Target, the zinc chelation protein SecC: MSVVTTTPPEITRAVRRLTDSVVRGADPVYLPVQPEADAIVLECFPNVQTKVARDGGQMLCGWQLWEWPHVLVEAEFHAVWVSPAGEMIDITPKPEGERRILFVPDPRRRYEGVTIDNVRMPLRDDLLIKHFIQMSEAIVQVMNRGERASQYGEVSVPANEIQPLLQARDFLGQSLGAGLREHAPCLCGSGSKYKRCHGAQVKSFFRR

Starting design, a minibinder of 79 residues: MKKFKAPWLNEKSSAYRGLSLILILEEEKGEFNIKPEYPKSFEELLKRLEEISEEGKADMVFIETRNGNLIEAEAEEVE

Computed backbone of the complex, before any changes:
Amino acid sequence: MSVVTTTPPEITRAVRRLTDSVVRGADPVYLPVQPEADAIVLECFPNVQTKVARDGGQMLCGWQLWEWPHVLVEAEFHAVWVSPAGEMIDITPKPEGERRILFVPDPRRRYEGVTIDNVRMPLRDDLLIKHFIQMSEAIVQVMNRGERASQYGEVSVPANEIQPLLQARDFLGQSLGAGLREHAPCLCGSGSKYKRCHGAQVKSFFRR
Amino acid sequence: MKKFKAPWLNEKSSAYRGLSLILILEEEKGEFNIKPEYPKSFEELLKRLEEISEEGKADMVFIETRNGNLIEAEAEEVE
């Protein structure tokens, strides 16, 4: 069973550093999840747009914060509904029925119909975590350089550029989910430590 | 043609955390067309994997797990 990311249970020093990195000087706030009956899982921006058109209030963009215990904290670009009474409410259903999120308002941002990459910070100094974050960023950068096949995130990219990045991120995610650290034997079963096995391949993506 | 399976997948692991739950990669002339899809439930996810297999166009499929990992679905060549 892989490790599940969750709403941070408290506002730690790491959570505050992540908050400052996305919105300088902001305070993260817990707010309730009250799903709209017709809201669609994963589609916070259309859900909030529909809610505002129907019931008033406004869209508030910001960052939903996540914690992967012992690995990293992560900020995801997100939108919540602000009621006419001024309450911030997340109306997008959560698959596990989470009843609250930790949110950093970013009121100067607007949803412009494009994907904004997550922001991640490691919770410890470990090469697997560093590489996981680097691979996640590299994938988005390659996809952002690709030619659009349609407006909804369909993109055409060179197979030899993207395939090894996706497979490396998959491997790193599985390694971290299994609880491995950088000095453990590589998950592939070679008997070598990660740094001298798959880590050498991953490191080559960033040699410049 | 390929059949895609994710035997490691279960309702707890199918929870989403990003903008996509499935990435469908279709190769054409040395490039991948990458198509995200957002099934609403575990049952819909499994149905989409079967439909993707029956269409016979996909070369690779990645599924986003609850912790944000993209894990490659297993592919079997079938006749």

The binder's third strand pairs with the target strand around Val155 and Val157. Binder Phe32, Ile34, Met60 and Phe62 lie against a mostly helical target surface that includes Met143, Ile162, Gln163 and Leu166, while binder loops reach target Thr5, Glu96 and Asp170. All structures and effects here come from computation, and none has been measured. Each mutant is compared with the parent, the best design so far.

What happens when binder asparagine 67 is changed to histidine?

Prediction: Predicted binding is essentially unchanged, so the parent stays. This loop residue trades a contact with target Thr5 for one with target Trp66, and binder Arg66 loses its salt bridge to target Glu98.

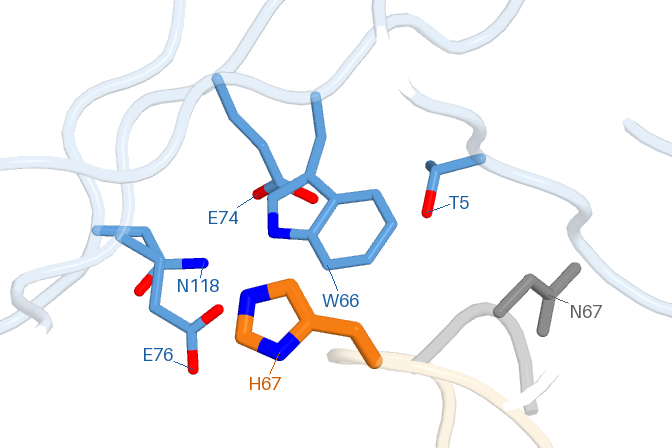
Asparagine 67 to histidine, with the old binder overlaid on the new pose: old side chain gray, new orange, and target residues, including Thr5 and Trp66, blue. Each close-up shows one of several predicted models, with close polar atoms joined by dashes; the discussion ignores those that don't recur across predictions.

What about alanine 15 to leucine together with glutamate 72 to arginine, both in binder loops?

Prediction: The mutant is predicted to bind more weakly. In the parent, Ala15 has no consistent contact, while Glu72 hydrogen bonds to target Gln167 and, through its backbone, to target Asp170. Arginine might seem a better neighbour for that aspartate, but the mutant cannot be placed reliably on the target, so its contacts offer no explanation.

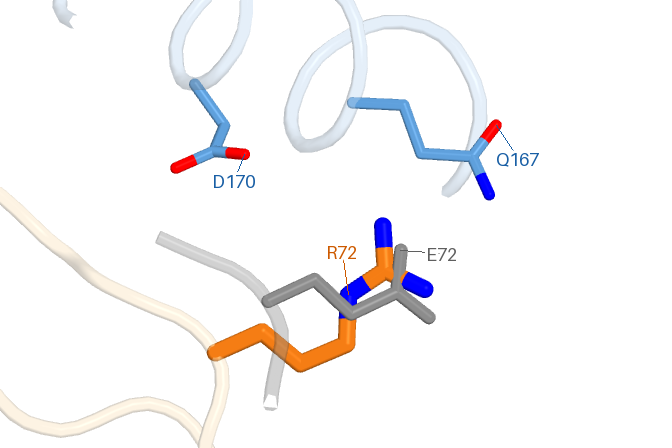
Glutamate 72 to arginine, with target Gln167 and Asp170.

How does the binder fare with leucine 70 to aspartate and glutamate 72 to glutamine?

Prediction: Computed binding stays about level, and neither mutation is kept. Leu70 only grazes the target helix, whereas Asp70 forms a salt bridge with target Arg169, and binder Asn69 gains contact with target Phe132. Gln72 removes a like charge near target Asp170 but loses the hydrogen bond to Gln167. Gains and losses may cancel.

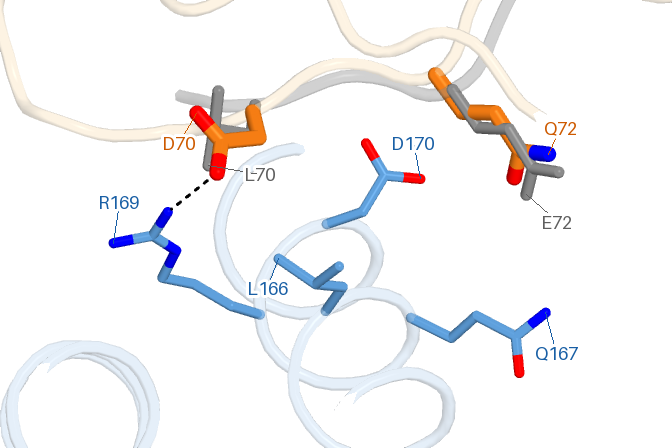
Leucine 70 to aspartate and glutamate 72 to glutamine, with target Gln167, Arg169 and Asp170.

What does isoleucine 71 to threonine do in the same binder loop?

Prediction: Predicted binding is much stronger, and this mutant becomes the parent. Isoleucine hardly reaches target Asp170 and Gln174, while threonine settles against Asp170. A smaller, polar side chain plausibly suits this charged patch. The gain comes even though binder Arg66 loses its salt bridge to target Glu98.

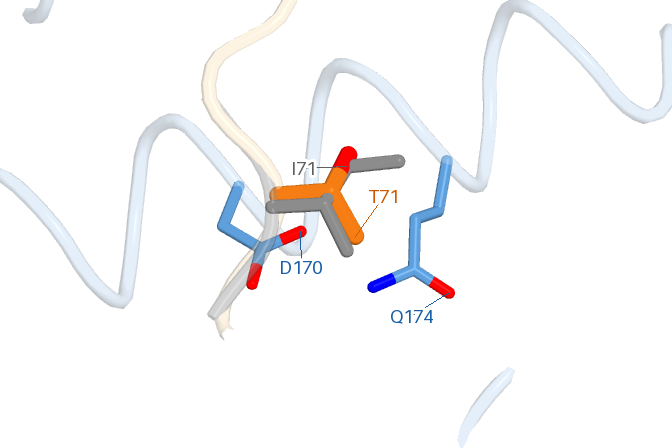
Isoleucine 71 to threonine, with target Asp170 and Gln174.

What follows from changing binder arginine 66 to glycine and threonine 71 to valine?

Prediction: Modelled binding weakens. Glycine gives up arginine's contact with target Val4 and its salt bridge to Glu96, and valine only brushes target Asp170. Binder Ser14 also loses a hydrogen bond to target Ser2, and binder Ile34 its packing against target Val155. This mutant alone cannot apportion the blame.

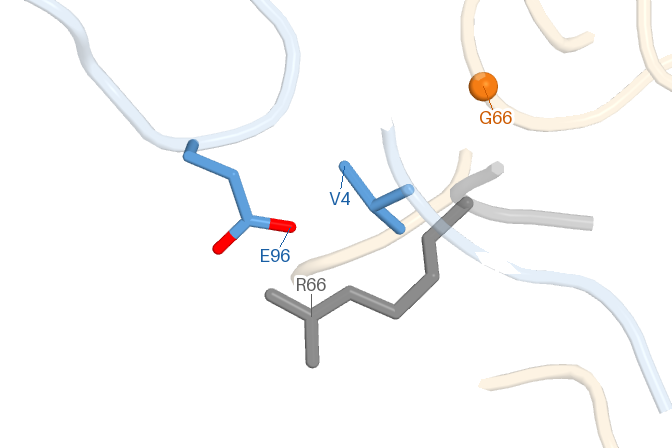
Arginine 66 to glycine, with target Val4 and Glu96.

How do the binder loop mutations leucine 9 to lysine and glutamate 72 to glutamine fare?

Prediction: Much weaker binding is expected. Gln72 retains only glancing contact with target Gln167 and Asp170, where glutamate makes hydrogen bonds, and the bond from binder Ser14 to target Ser2 disappears. Neither residue at position 9 engages the target consistently, though an indirect effect is possible.

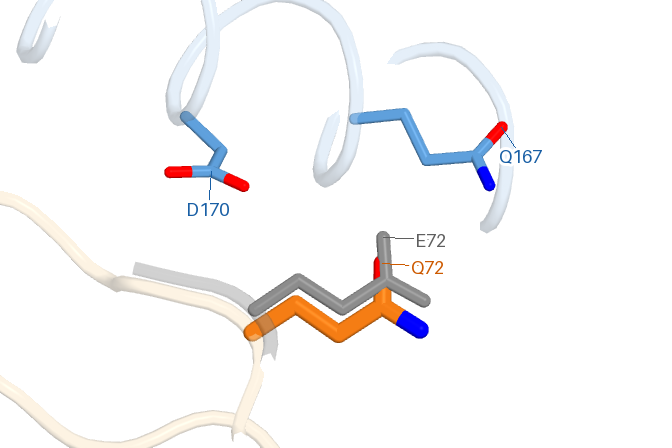
Glutamate 72 to glutamine, with target Gln167 and Asp170.

And if glutamate 72 to glutamine is paired with binder serine 14 to glutamate?

Prediction: This pair weakens predicted binding. Gln72 keeps both hydrogen bonds this time, but Glu14 loses serine's bond to target Ser2 and finds no lasting partner. That loss may contribute, although neither mutation is isolated.

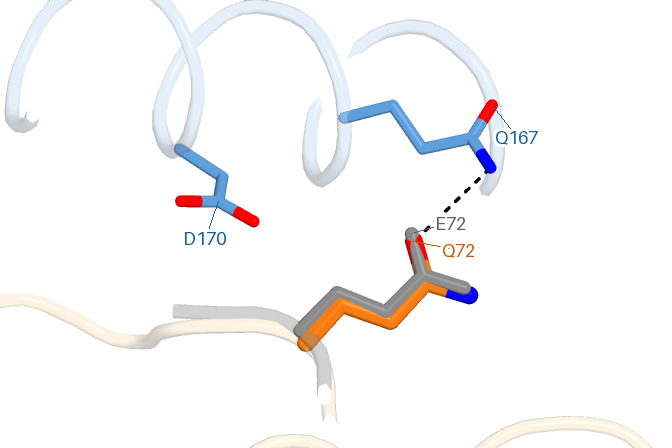
Glutamate 72 to glutamine, beside target Gln167 and Asp170.

What comes of binder glutamate 31 to leucine with glutamate 72 to asparagine?

Prediction: Binding is computed to be far weaker. On the pairing strand, Glu31 hydrogen bonds to target Ser156 and rests on Val157; leucine, with no polar group, touches target Pro158 instead. The shorter Asn72 loses the bond to target Gln167, and nearby binder Asn69 and Thr71 lose their packing against the target helix. Disturbing both regions may explain the large effect.

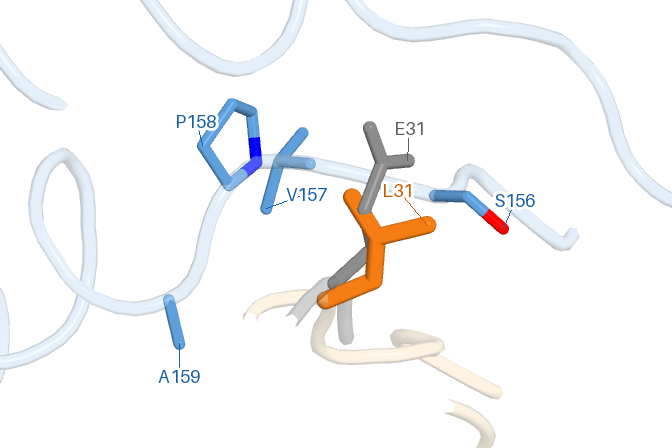
Glutamate 31 to leucine, with target Ser156, Val157 and Pro158.

What does binder threonine 71 to valine do alone?

Prediction: Predicted binding is weaker. Contact with target Asp170 becomes marginal, and binder Ser14 loses its bond to target Ser2. Valine is about threonine's size but has a methyl in place of the hydroxyl, which suggests that polarity matters here beyond simply being smaller than isoleucine.

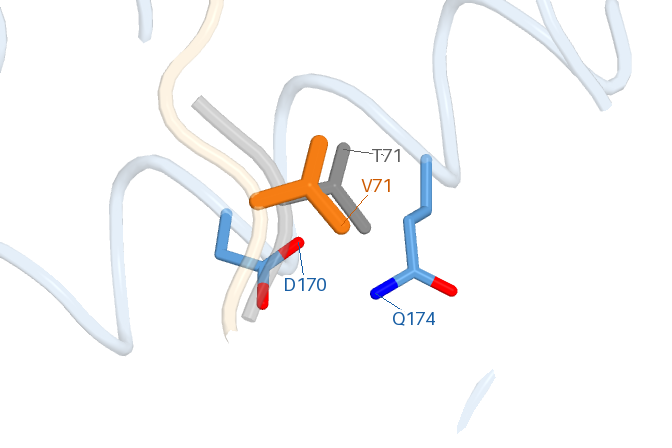
Threonine 71 to valine, with target Asp170 and Gln174.

What if the binder combines serine 14 to glutamate with arginine 66 to glycine?

Prediction: Binding is predicted to be stronger, and both mutations join Thr71 in the new parent. Glu14 loses the bond to target Ser2 and just grazes Val4, while Gly66 gives up target Val4 and Glu96. The gains lie elsewhere: binder Arg17 now hydrogen bonds to the backbone of target Thr5 and lies against Pro95, and binder Leu19 meets target Lys94. The loops may be settling into a better arrangement. Each mutation appears earlier in a weaker mutant with a different partner, so the credit belongs to the pair.

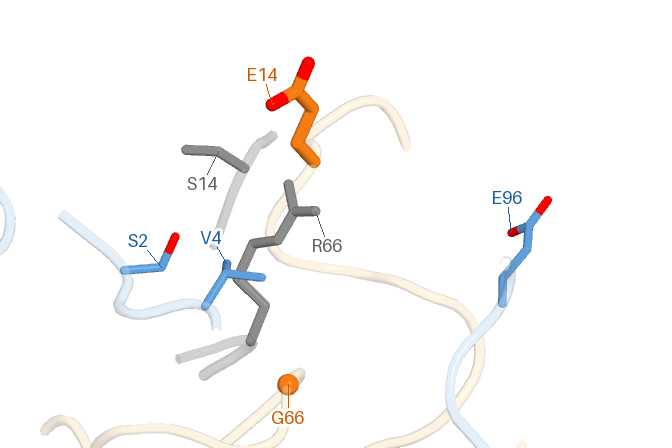
Arginine 66 to glycine and serine 14 to glutamate, with target Ser2, Val4 and Glu96.

What is the effect of phenylalanine 32 to tyrosine on the binder's pairing strand?

Prediction: The modelled result is weaker binding. Both residues keep the backbone bond to target Val157 and lie against Ala159, Ile162 and Gln163, so local contacts do not explain it. The added hydroxyl may suit this largely nonpolar patch poorly. Farther away, binder Leu19 loses contact with target Lys94.

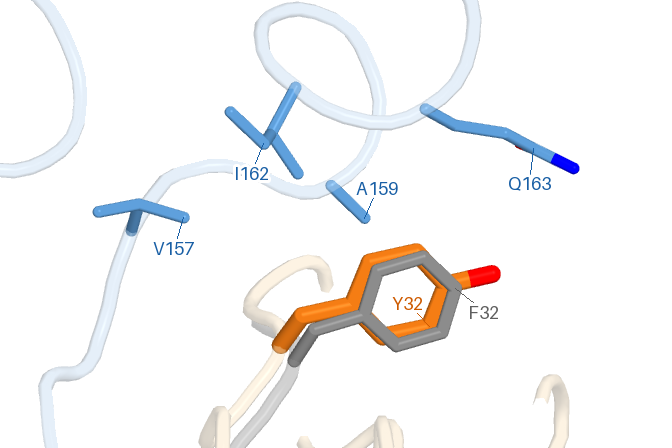
Phenylalanine 32 to tyrosine, with target Val157, Ala159, Ile162 and Gln163.

How does the binder respond to arginine 17 to lysine plus proline 36 to alanine?

Prediction: It is expected to bind more weakly. Arg17 touches target Val4 and Pro95, hydrogen bonds to the backbones of Thr5 and Glu96, and forms a salt bridge with Glu98; lysine merely rests against Glu96. On the binder's third strand, Ala36 loses proline's contacts with target Gly153 and Glu154.

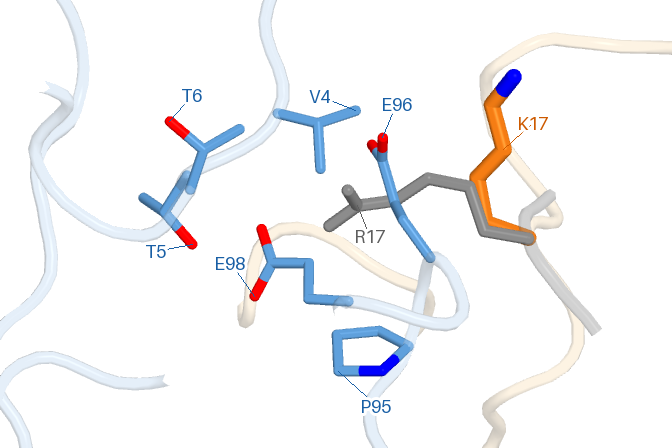
Arginine 17 to lysine, with target Val4, Thr5, Pro95, Glu96 and Glu98.

And binder arginine 17 to lysine by itself?

Prediction: Again, predicted binding is weaker. Lysine touches target Pro95 and Glu96 but makes neither the hydrogen bonds nor the salt bridge, and binder Leu19 loses target Lys94. Positive charge alone seems insufficient, probably because arginine's broad guanidinium group can engage several partners at once.

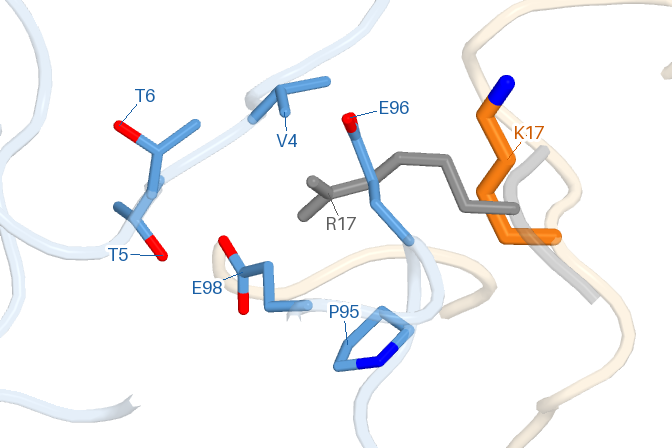
Arginine 17 to lysine, beside target Thr5, Pro95, Glu96 and Glu98.

What about methionine 60 to tyrosine and phenylalanine 62 to isoleucine, on the binder's fourth strand?

Prediction: Computed binding is much weaker. In the parent, Met60 lies against target Gln163 and Gln167, and Phe62 against target Leu166. The mutant has no dependable bound arrangement, so its contacts are unknown. A rigid ring and a branched side chain may fit this helix face poorly.

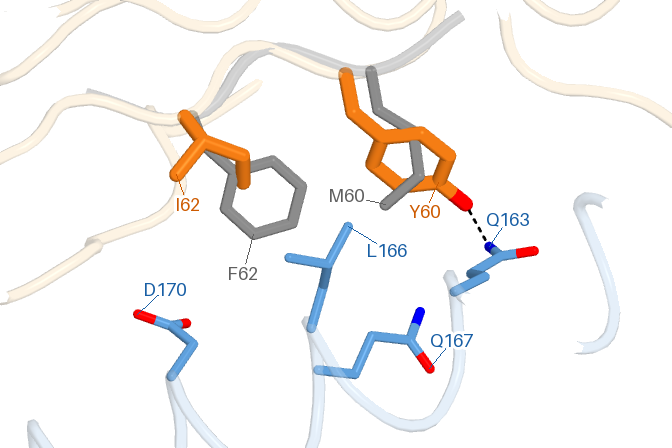
Methionine 60 to tyrosine and phenylalanine 62 to isoleucine, with target Gln163, Leu166 and Gln167.

What happens with binder phenylalanine 62 to arginine and glutamate 72 to aspartate?

Prediction: Far weaker binding is predicted, and the binder's placement is again uncertain. Arginine would put a charge where phenylalanine meets the nonpolar target Leu166, and aspartate may be too short to reach target Gln167, but either explanation is an inference.

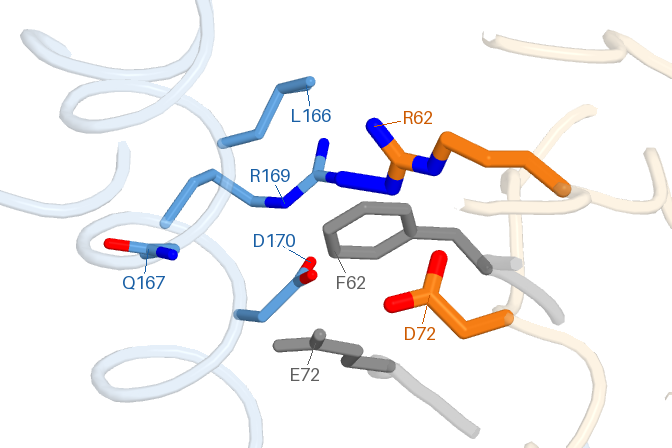
Phenylalanine 62 to arginine and glutamate 72 to aspartate, with target Leu166, Gln167, Arg169 and Asp170.

The best design carries serine 14 to glutamate, arginine 66 to glycine and isoleucine 71 to threonine. Its interface is modelled with confidence, and its predicted binding is much stronger than the starting design's.

Final sequence: MKKFKAPWLNEKSEAYRGLSLILILEEEKGEFNIKPEYPKSFEELLKRLEEISEEGKADMVFIETGNGNLTEAEAEEVE

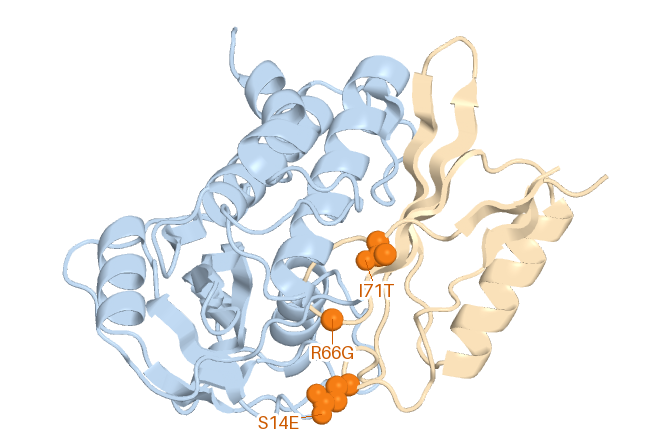
The final complex, with the target pale blue, the binder pale orange and the side chains that differ from the start as orange spheres.

Against this target, the predictions favor a binder strand that pairs with target Val155 and Val157, supported by nonpolar side chains at binder positions 32, 34, 60 and 62. Beside target Asp170, they favor a small polar threonine at binder position 71. At the target's N-terminal segment and acidic loop, they favor binder Arg17 and Leu19, which gain contacts when Glu14 and Gly66 come together.

The predictions disfavor tyrosine at binder position 32, lysine at 17, and isoleucine or valine at 71. They also lean toward keeping binder Glu31 and Glu72 for hydrogen bonding and Pro36, Met60 and Phe62 for packing, though with less certainty, because those residues are changed only in combination.